# A nanobody interface with a bacterial DUF4258 domain-containing protein

The binder covered a surface of a bacterial DUF4258 domain-containing protein where a loop bearing acidic and hydrophobic side chains lay beside a short strand. The target sequence may represent one domain of the protein.

Target: MFDINKLNSDLWLALDNNKDFFKQELYRELCEEHILYGIQVKELARREDRDDVLFLLLDSSNRYAVVHLTWTGKEEKNSYFPATRLYSNFTDVINANNY

Starting nanobody: QVQLQESGGGLVQAGGSLRLSCAASGNISRIYRMGWYRQAPGKERELVASILSSGYTNYADSVKGRFTISRDNAKNTVYLQMNSLKPEDTAVYYCAANKEIFEGSGGPIAMSKRYWGQGTQVTVSS

Structure prediction before any mutation:
Amino acid sequence: MFDINKLNSDLWLALDNNKDFFKQELYRELCEEHILYGIQVKELARREDRDDVLFLLLDSSNRYAVVHLTWTGKEEKNSYFPATRLYSNFTDVINANNY
Amino acid sequence: QVQLQESGGGLVQAGGSLRLSCAASGNISRIYRMGWYRQAPGKERELVASILSSGYTNYADSVKGRFTISRDNAKNTVYLQMNSLKPEDTAVYYCAANKEIFEGSGGPIAMSKRYWGQGTQVTVSS
């Protein structure tokens, strides 16, 4: 389960679950062929030292995504972008992203 | 490679029903989404319905309440039940499958590779 207190506070800042700011930028960047296309997400946290945002996937998989947003404000032509790492549980997010 | 075999298209009167099937074969590991797209003459291909391996579904607004997507995971087959058909539903219907792959020089970047079927014609007469 997501717990901001288990993330390194020098790196990660919790996001307001009632706002859609990072989620809306993600949706603007997704082309139809992107791994996250058609999947609803919930924004959880962002990383201050780079443009990474942590999302929960709302597709019943209980997976997390760390997405490197490009901030182009428009659909990416190459489905590699925004670069996305998927994790099966929150412990795997911690193990890979607290450094 | 992934092979997609569509069936079930044809000619039907308005108000009628058809059921499309699409069987996936070949290297089908990590297919996480299957779906149906359609393309009418002179129009761009559009999403009709999709279903995730988890069972989560998505529909175009124009077909909600009339079309139902389902899958049989044991057979790697997806179905589109099309009820209350209208002449506007006339199109070539394409099955698509999305496979999770990992690329990139610095680690496991998750990406999608999409495969297409050959298409099946659906014609709805008034």
């Amino acid at each position: 389960m997501f717990d901001i207190n288990k993330l390194n506070s020098d790196l990660w800042l919790a996001l307001d679950n009632n706002k859609d700011f990072f989620k809306q930028e993600l949706y603007r960047e997704l082309c139809e062929e992107h791994i996250l296309y058609g999947i609803q997400v919930k924004e959880l946290a962002r990383r201050e030292d780079r443009d990474d945002v942590l999302f929960l996937l709302l597709d019943s998989s209980n997976r997390y995504a760390v997405v490197h947003l490009t901030w182009t404000g428009k659909e990416e032509k190459n489905s590699y972008f925004p670069a996305t790492r998927l994790y099966s549980n929150f412990t795997d997010v911690i193990n890979a992203n607290n450094y | 490679q992934v092979q997609l075999q569509e069936s079930g298209g044809g000619l039907v009167q308005a108000g009628g029903s058809l059921r499309l099937s699409c069987a996936a074969s070949g290297n089908i590991s990590r297919i996480y989404r299957m779906g149906w797209y359609r393309q009418a003459p002179g129009k761009e291909r559009e999403l009709v319905a999709s279903i995730l391996s988890s069972g989560y579904t998505n529909y175009a607004d124009s077909v909600k309440g009339r079309f139902t997507i389902s899958r049989d995971n044991a057979k790697n087959t997806v179905y589109l039940q099309m009820n209350s058909l209208k002449p506007e539903d006339t199109a070539v219907y394409y099955c698509a499958a999305n496979k999770e792959i990992f690329e990139g020089s610095g680690g496991p970047i998750a990406m999608s590779k999409r495969y297409w079927g050959q298409g099946t014609q659906v014609t709805v007469s008034s």

Residues were numbered sequentially along each chain, not by an antibody scheme. All structures and outcomes were computed predictions for the interface, and none was measured. Each mutant carried changes to the binder and was compared with its parent, the best design so far, termed the incumbent.

## CDR3 along the target strand

Had the binder taken on p.Ala110Leu, the predicted result would have been a large loss of binding. In CDR3, Ala110 had rested against target Ile35 and Leu86, with a backbone-to-backbone hydrogen bond to Thr84. The mutant could not be placed reliably, suggesting too little room for leucine.

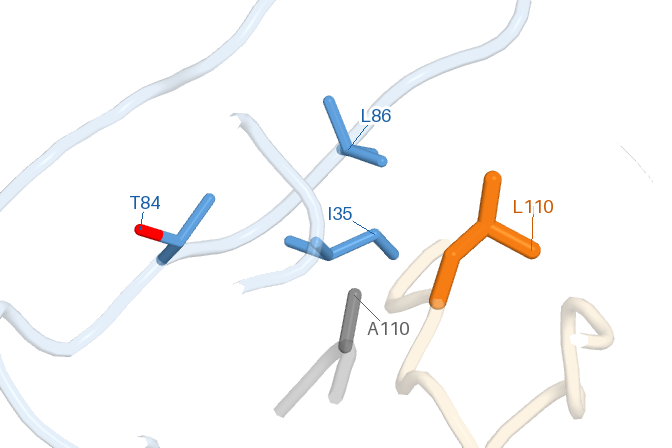
The p.Ala110Leu change, with the old side chain gray, the new one orange, and target Ile35, Thr84 and Leu86 blue. Only one of the repeated predictions is pictured each time, with dashes for its possible hydrogen bonds; the text follows the consensus of the predictions, so the two can differ.

With p.Gly107Arg, the binder was predicted to bind more tightly, and this mutant became the incumbent. The CDR3 glycine had made no steady contact, whereas arginine lay against target Arg85 and formed a backbone hydrogen bond with it. These gains apparently outweighed the nearby positive charges of target Arg50 and Arg85.

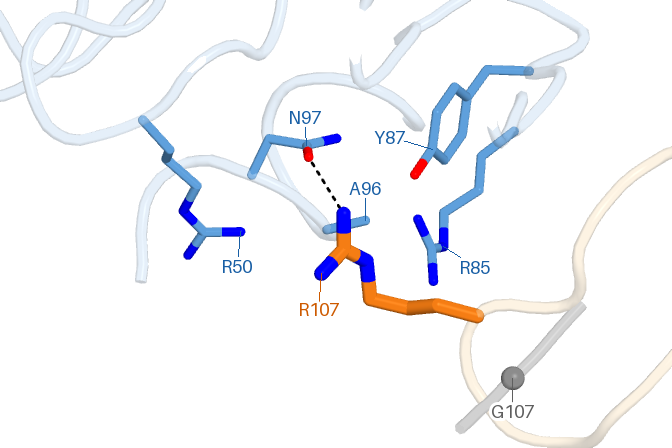
The p.Gly107Arg change beside target Arg50, Arg85 and Asn97.

## Around the target's acidic loop and Tyr80

The mutant combining p.Leu52Phe and p.Glu100Leu was computationally classified as strongly affinity-reducing. Leu52 in CDR2 had grazed target Gly38, Ile39 and Asp59, while Glu100 in CDR3 had contacted target Ile35 and formed a salt bridge with Arg63. No credible complex emerged. Leucine could not supply that bridge, although the phenylalanine may also have contributed.

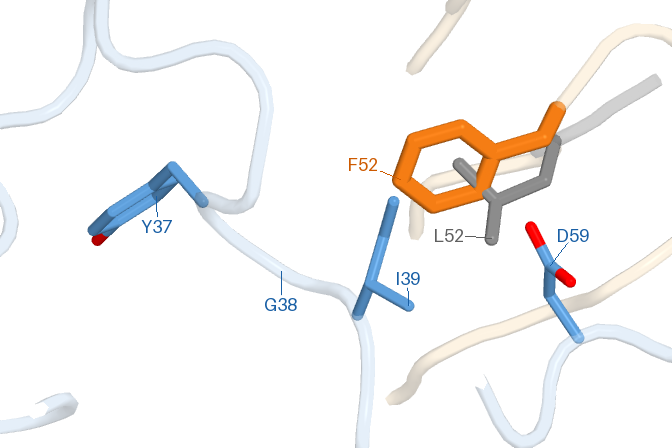
The p.Leu52Phe change near target Gly38, Ile39 and Asp59.

Due to p.Tyr32Val and p.Met111Val, the modelled interaction was reinforced, and both changes were kept. In CDR1, Val32 only brushed target Ile35, against which tyrosine had packed. In CDR3, Val111 preserved methionine's contact with target Tyr80. These contacts did not explain the gain, and neither change was tested alone.

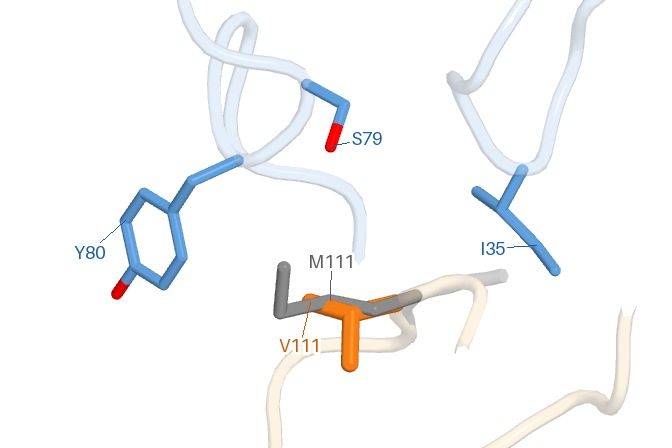
The p.Met111Val change with target Ile35, Ser79 and Tyr80.

Scoring p.Phe102Leu suggested much poorer predicted binding. Phe102 in CDR3 had made only glancing contact with target Leu86, yet the mutant had no dependable placement. So small a contact did not account for the loss; the ring may have supported the shape of CDR3.

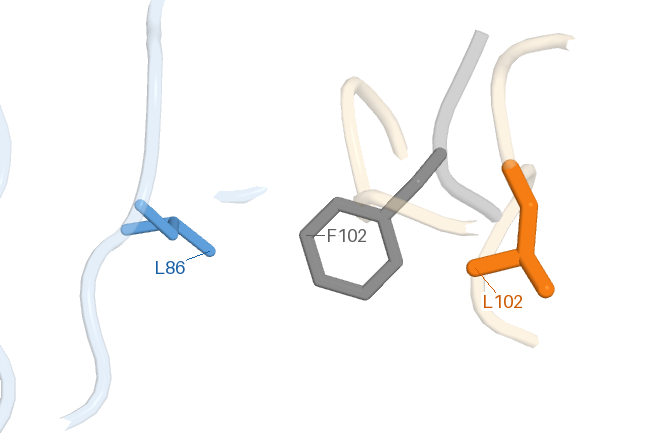
The p.Phe102Leu change near target Leu86.

Had the binder adopted p.Asn98Tyr and p.Glu103Ser, a large loss of binding would have been expected. These CDR3 residues had lightly touched target Glu33 and Tyr80, respectively. The mutant's position on the target became uncertain, which neither contact explained and which could not be assigned to either change.

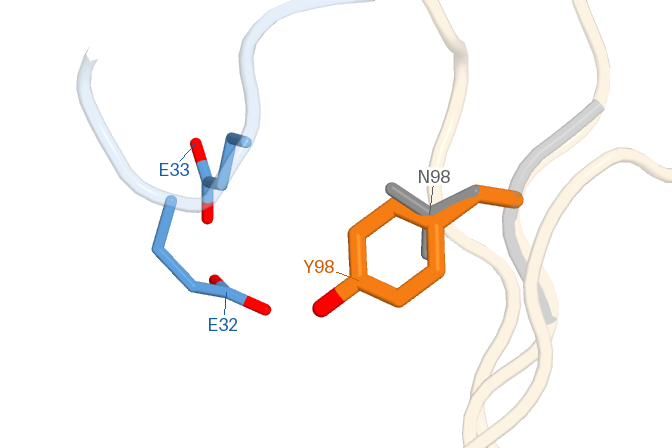
The p.Asn98Tyr change, overlaid on the earlier pose, near target Glu32 and Glu33.

## Charged contacts and their neighbors

With p.Glu100Asp, the modelled binder appeared to bind less tightly. Aspartate still met target Ile35 but lost the salt bridge to Arg63, probably because it is one methylene shorter. Binder Ala110 also lost contact with target Ile35, and binder Arg33 moved a hydrogen bond from the backbone of target Glu32 to that of Tyr37.

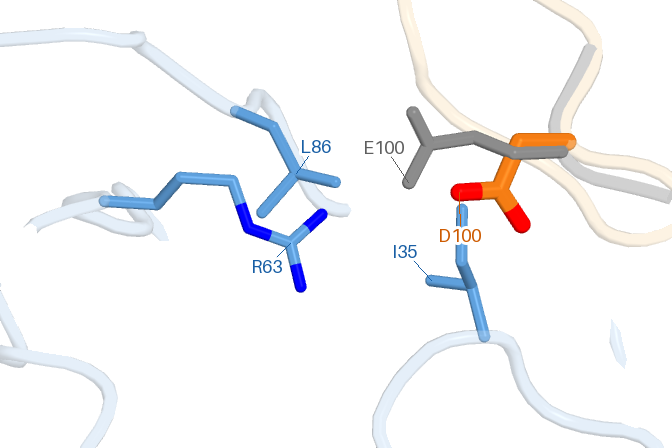
The p.Glu100Asp change with target Ile35, Arg63 and Leu86.

For the mutant carrying p.Arg107Gly and p.Arg114Glu, the predicted classification was strongly affinity-reducing. In CDR3, Arg107 had engaged target Arg85 and Asn97, and Arg114 had formed salt bridges with target Glu32 and Glu33. No reliable arrangement was found. Forfeiting the first set of contacts and placing an acid beside two glutamates could both have contributed.

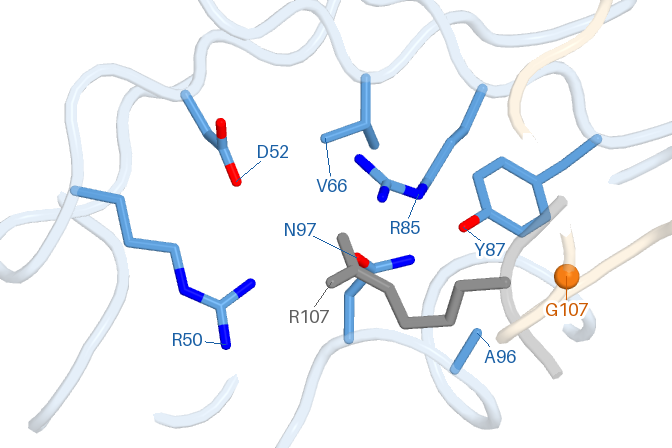
The p.Arg107Gly change, overlaid on the earlier pose, near target Arg50, Arg85 and Asn97.

Owing to p.Tyr56Trp and p.Ser112Thr, the predicted interaction was strengthened, and both entered the incumbent. In CDR2, tyrosine had skimmed target Gly38, whereas the broader tryptophan ring covered target Tyr37 and Gly38. In CDR3, threonine retained serine's contact with target Ile35 and added a hydrogen bond to the Glu33 backbone. Either change, or both, could have produced the gain.

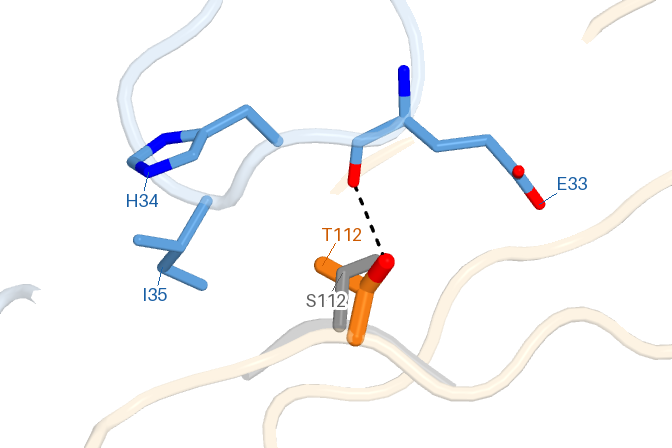
The p.Ser112Thr change beside target Glu33, His34 and Ile35.

Scoring p.Ala110Ser pointed to far poorer computed binding. Serine kept the backbone bond to target Thr84 and the contact with Leu86, but no longer packed against Ile35. The bridge from binder Glu100 to target Arg63 also disappeared, as did the packing of binder Arg107 against target Arg85. A hydroxyl seemed ill suited to this snug, nonpolar site.

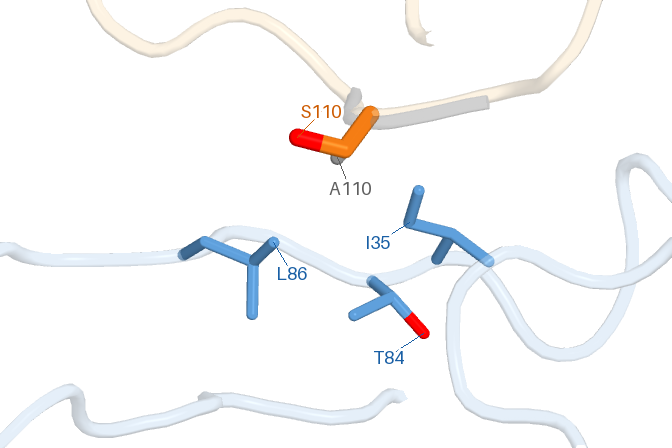
The p.Ala110Ser change with target Ile35, Thr84 and Leu86.

Had the binder acquired p.Arg114Tyr, the computed result would have been a severe loss of binding. Neutral tyrosine could not reproduce arginine's salt bridges with target Glu32 and Glu33, and the complex was no longer predicted with confidence. Together with the earlier glutamate mutant, this suggested a need for positive charge here.

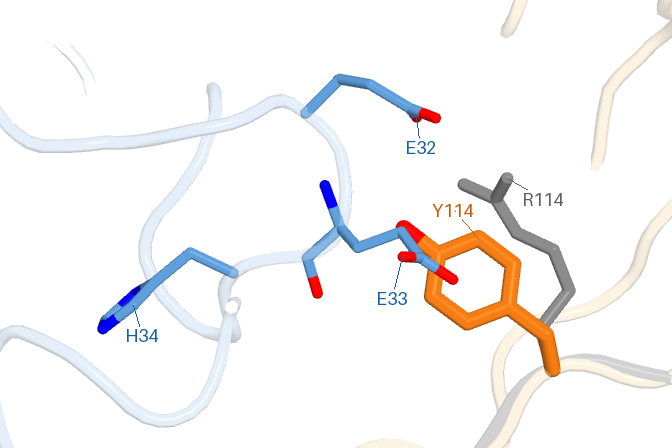
The p.Arg114Tyr change, overlaid on the earlier pose, near target Glu32, Glu33 and His34.

With p.Arg33Tyr, the binder was predicted to bind far less tightly. Arg33 in CDR1 had held target Glu32 through a salt bridge and a hydrogen bond to its backbone. The mutant found no convincing placement, plausibly because tyrosine lacks arginine's charge and multiple hydrogen-bond donors.

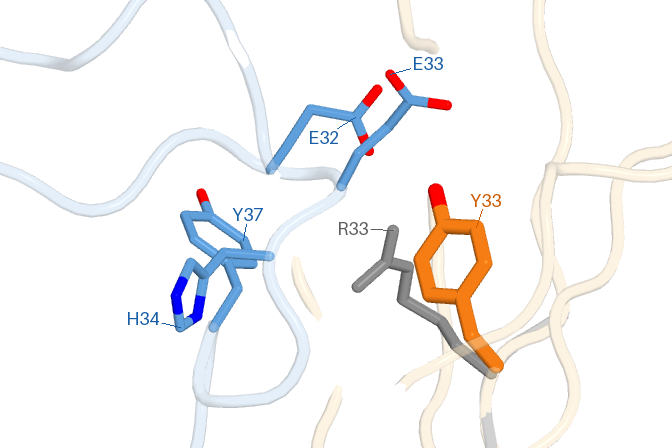
The p.Arg33Tyr change, overlaid on the earlier pose, near target Glu32, Glu33, His34 and Tyr37.

## CDR2 beside target Tyr37 and Gly38

The p.Asn58Arg mutant was classified by prediction as affinity-reducing. Like asparagine, arginine hydrogen-bonded to target Tyr37, and it also leaned against that residue, while binder Arg107 gained contact with target Ala96. However, binder Trp56 lost its packing against target Tyr37, suggesting that the two CDR2 side chains competed for one surface.

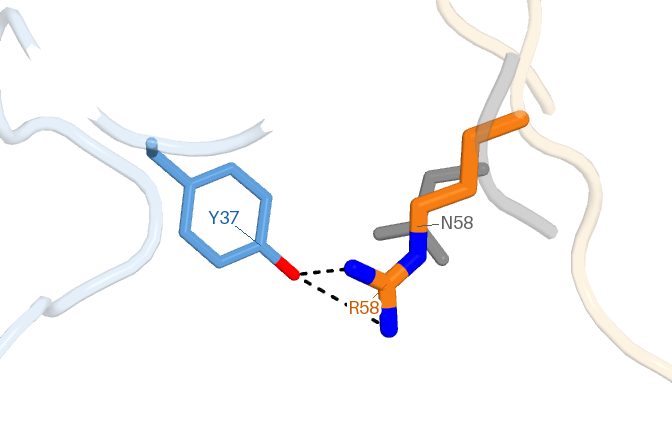
The p.Asn58Arg change beside target Tyr37.

Due to p.Leu52Asn, the computed interaction was reinforced, and the change was carried forward. Leucine had rested on target Gly38, whereas asparagine hydrogen-bonded to its backbone. Binder Arg33 also gained bonds to the backbones of target Glu33 and His34. A small amide probably suited the exposed main chain better than a hydrocarbon did.

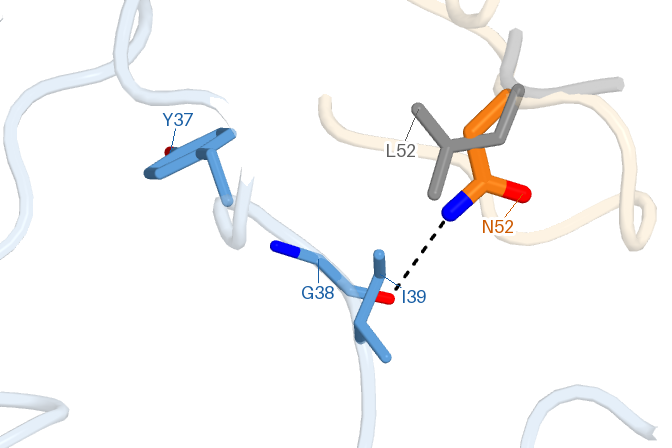
The p.Leu52Asn change with target Tyr37, Gly38 and Ile39.

## Target Ile35, Arg63 and the surrounding surface

Scoring p.Glu100Asp again, now in the updated incumbent, suggested much poorer predicted binding. Glutamate had still contacted target Ile35 and bridged to Arg63, but this time aspartate yielded no trustworthy complex. The cost of shortening the side chain apparently depended on the rest of the binder.

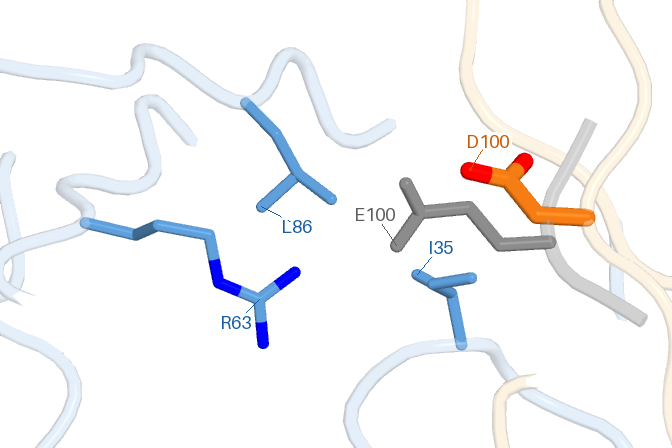
The p.Glu100Asp change near target Ile35, Arg63 and Leu86.

Had the binder taken on p.Trp56Arg and p.Ile109Val, the expected result would have been a large loss of binding. Trp56 had covered target Tyr37 and Gly38, and Ile109 in CDR3 had nestled among target Tyr80, Ala83 and Arg85. The mutant could not be positioned with confidence. Both changes removed nonpolar surface, but their effects were not separated.

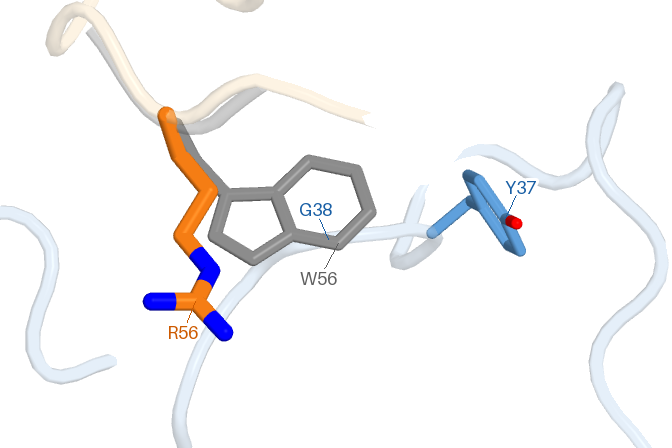
The p.Trp56Arg change, overlaid on the earlier pose, near target Tyr37 and Gly38.

With p.Glu100Trp, the modelled binder appeared to bind far less tightly. A bulky, neutral ring replaced the acid that had lain against target Ile35 and paired with Arg63, and no well-defined complex remained. Taken together, the mutants at this position suggested that both charge and reach mattered.

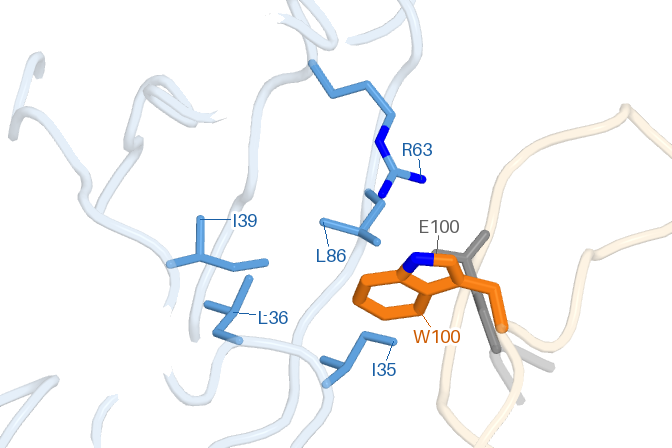
The p.Glu100Trp change, overlaid on the earlier pose, near target Ile35, Arg63 and Leu86.

The computed classification of the p.Ala110Tyr mutant was strongly affinity-reducing. Alanine had fitted against target Ile35 and Leu86 while bonding to the Thr84 backbone, whereas tyrosine left the binder without a reliable position. As with leucine, added bulk probably kept the two backbones apart.

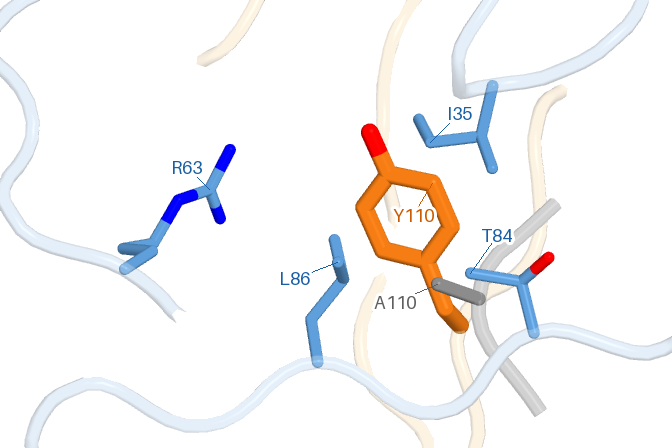
The p.Ala110Tyr change, overlaid on the earlier pose, near target Ile35, Thr84 and Leu86.

## The whole interface

The best design carried p.Tyr32Val, p.Leu52Asn, p.Tyr56Trp, p.Gly107Arg, p.Met111Val and p.Ser112Thr. It was predicted to bind far better than the starting nanobody, and its interface was modelled with confidence.

Final nanobody: QVQLQESGGGLVQAGGSLRLSCAASGNISRIVRMGWYRQAPGKERELVASINSSGWTNYADSVKGRFTISRDNAKNTVYLQMNSLKPEDTAVYYCAANKEIFEGSGRPIAVTKRYWGQGTQVTVSS

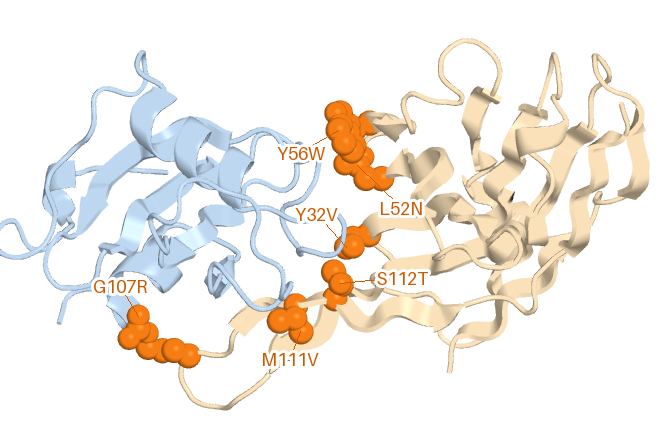
The final complex, with the target pale blue, the binder pale orange and side chains differing from the start as orange spheres.

The predictions favored a binder with arginines at 33 and 114 facing target Glu32 and Glu33, a glutamate at 100 long enough to reach target Arg63, and a small, nonpolar alanine at 110 against target Ile35 and Leu86. Single changes also supported binder Arg107 alongside target Arg85, Asn52 at the target Gly38 backbone, Asn58 beside target Tyr37, and Phe102 despite its slight contact. Support for binder Val32, Trp56, Ile109, Val111 and Thr112 came only from paired changes.

The predictions disfavored bulk or a hydroxyl at binder position 110, a shorter or uncharged residue at 100, loss of positive charge at 33 or 114, leucine at 102, and arginine at 58.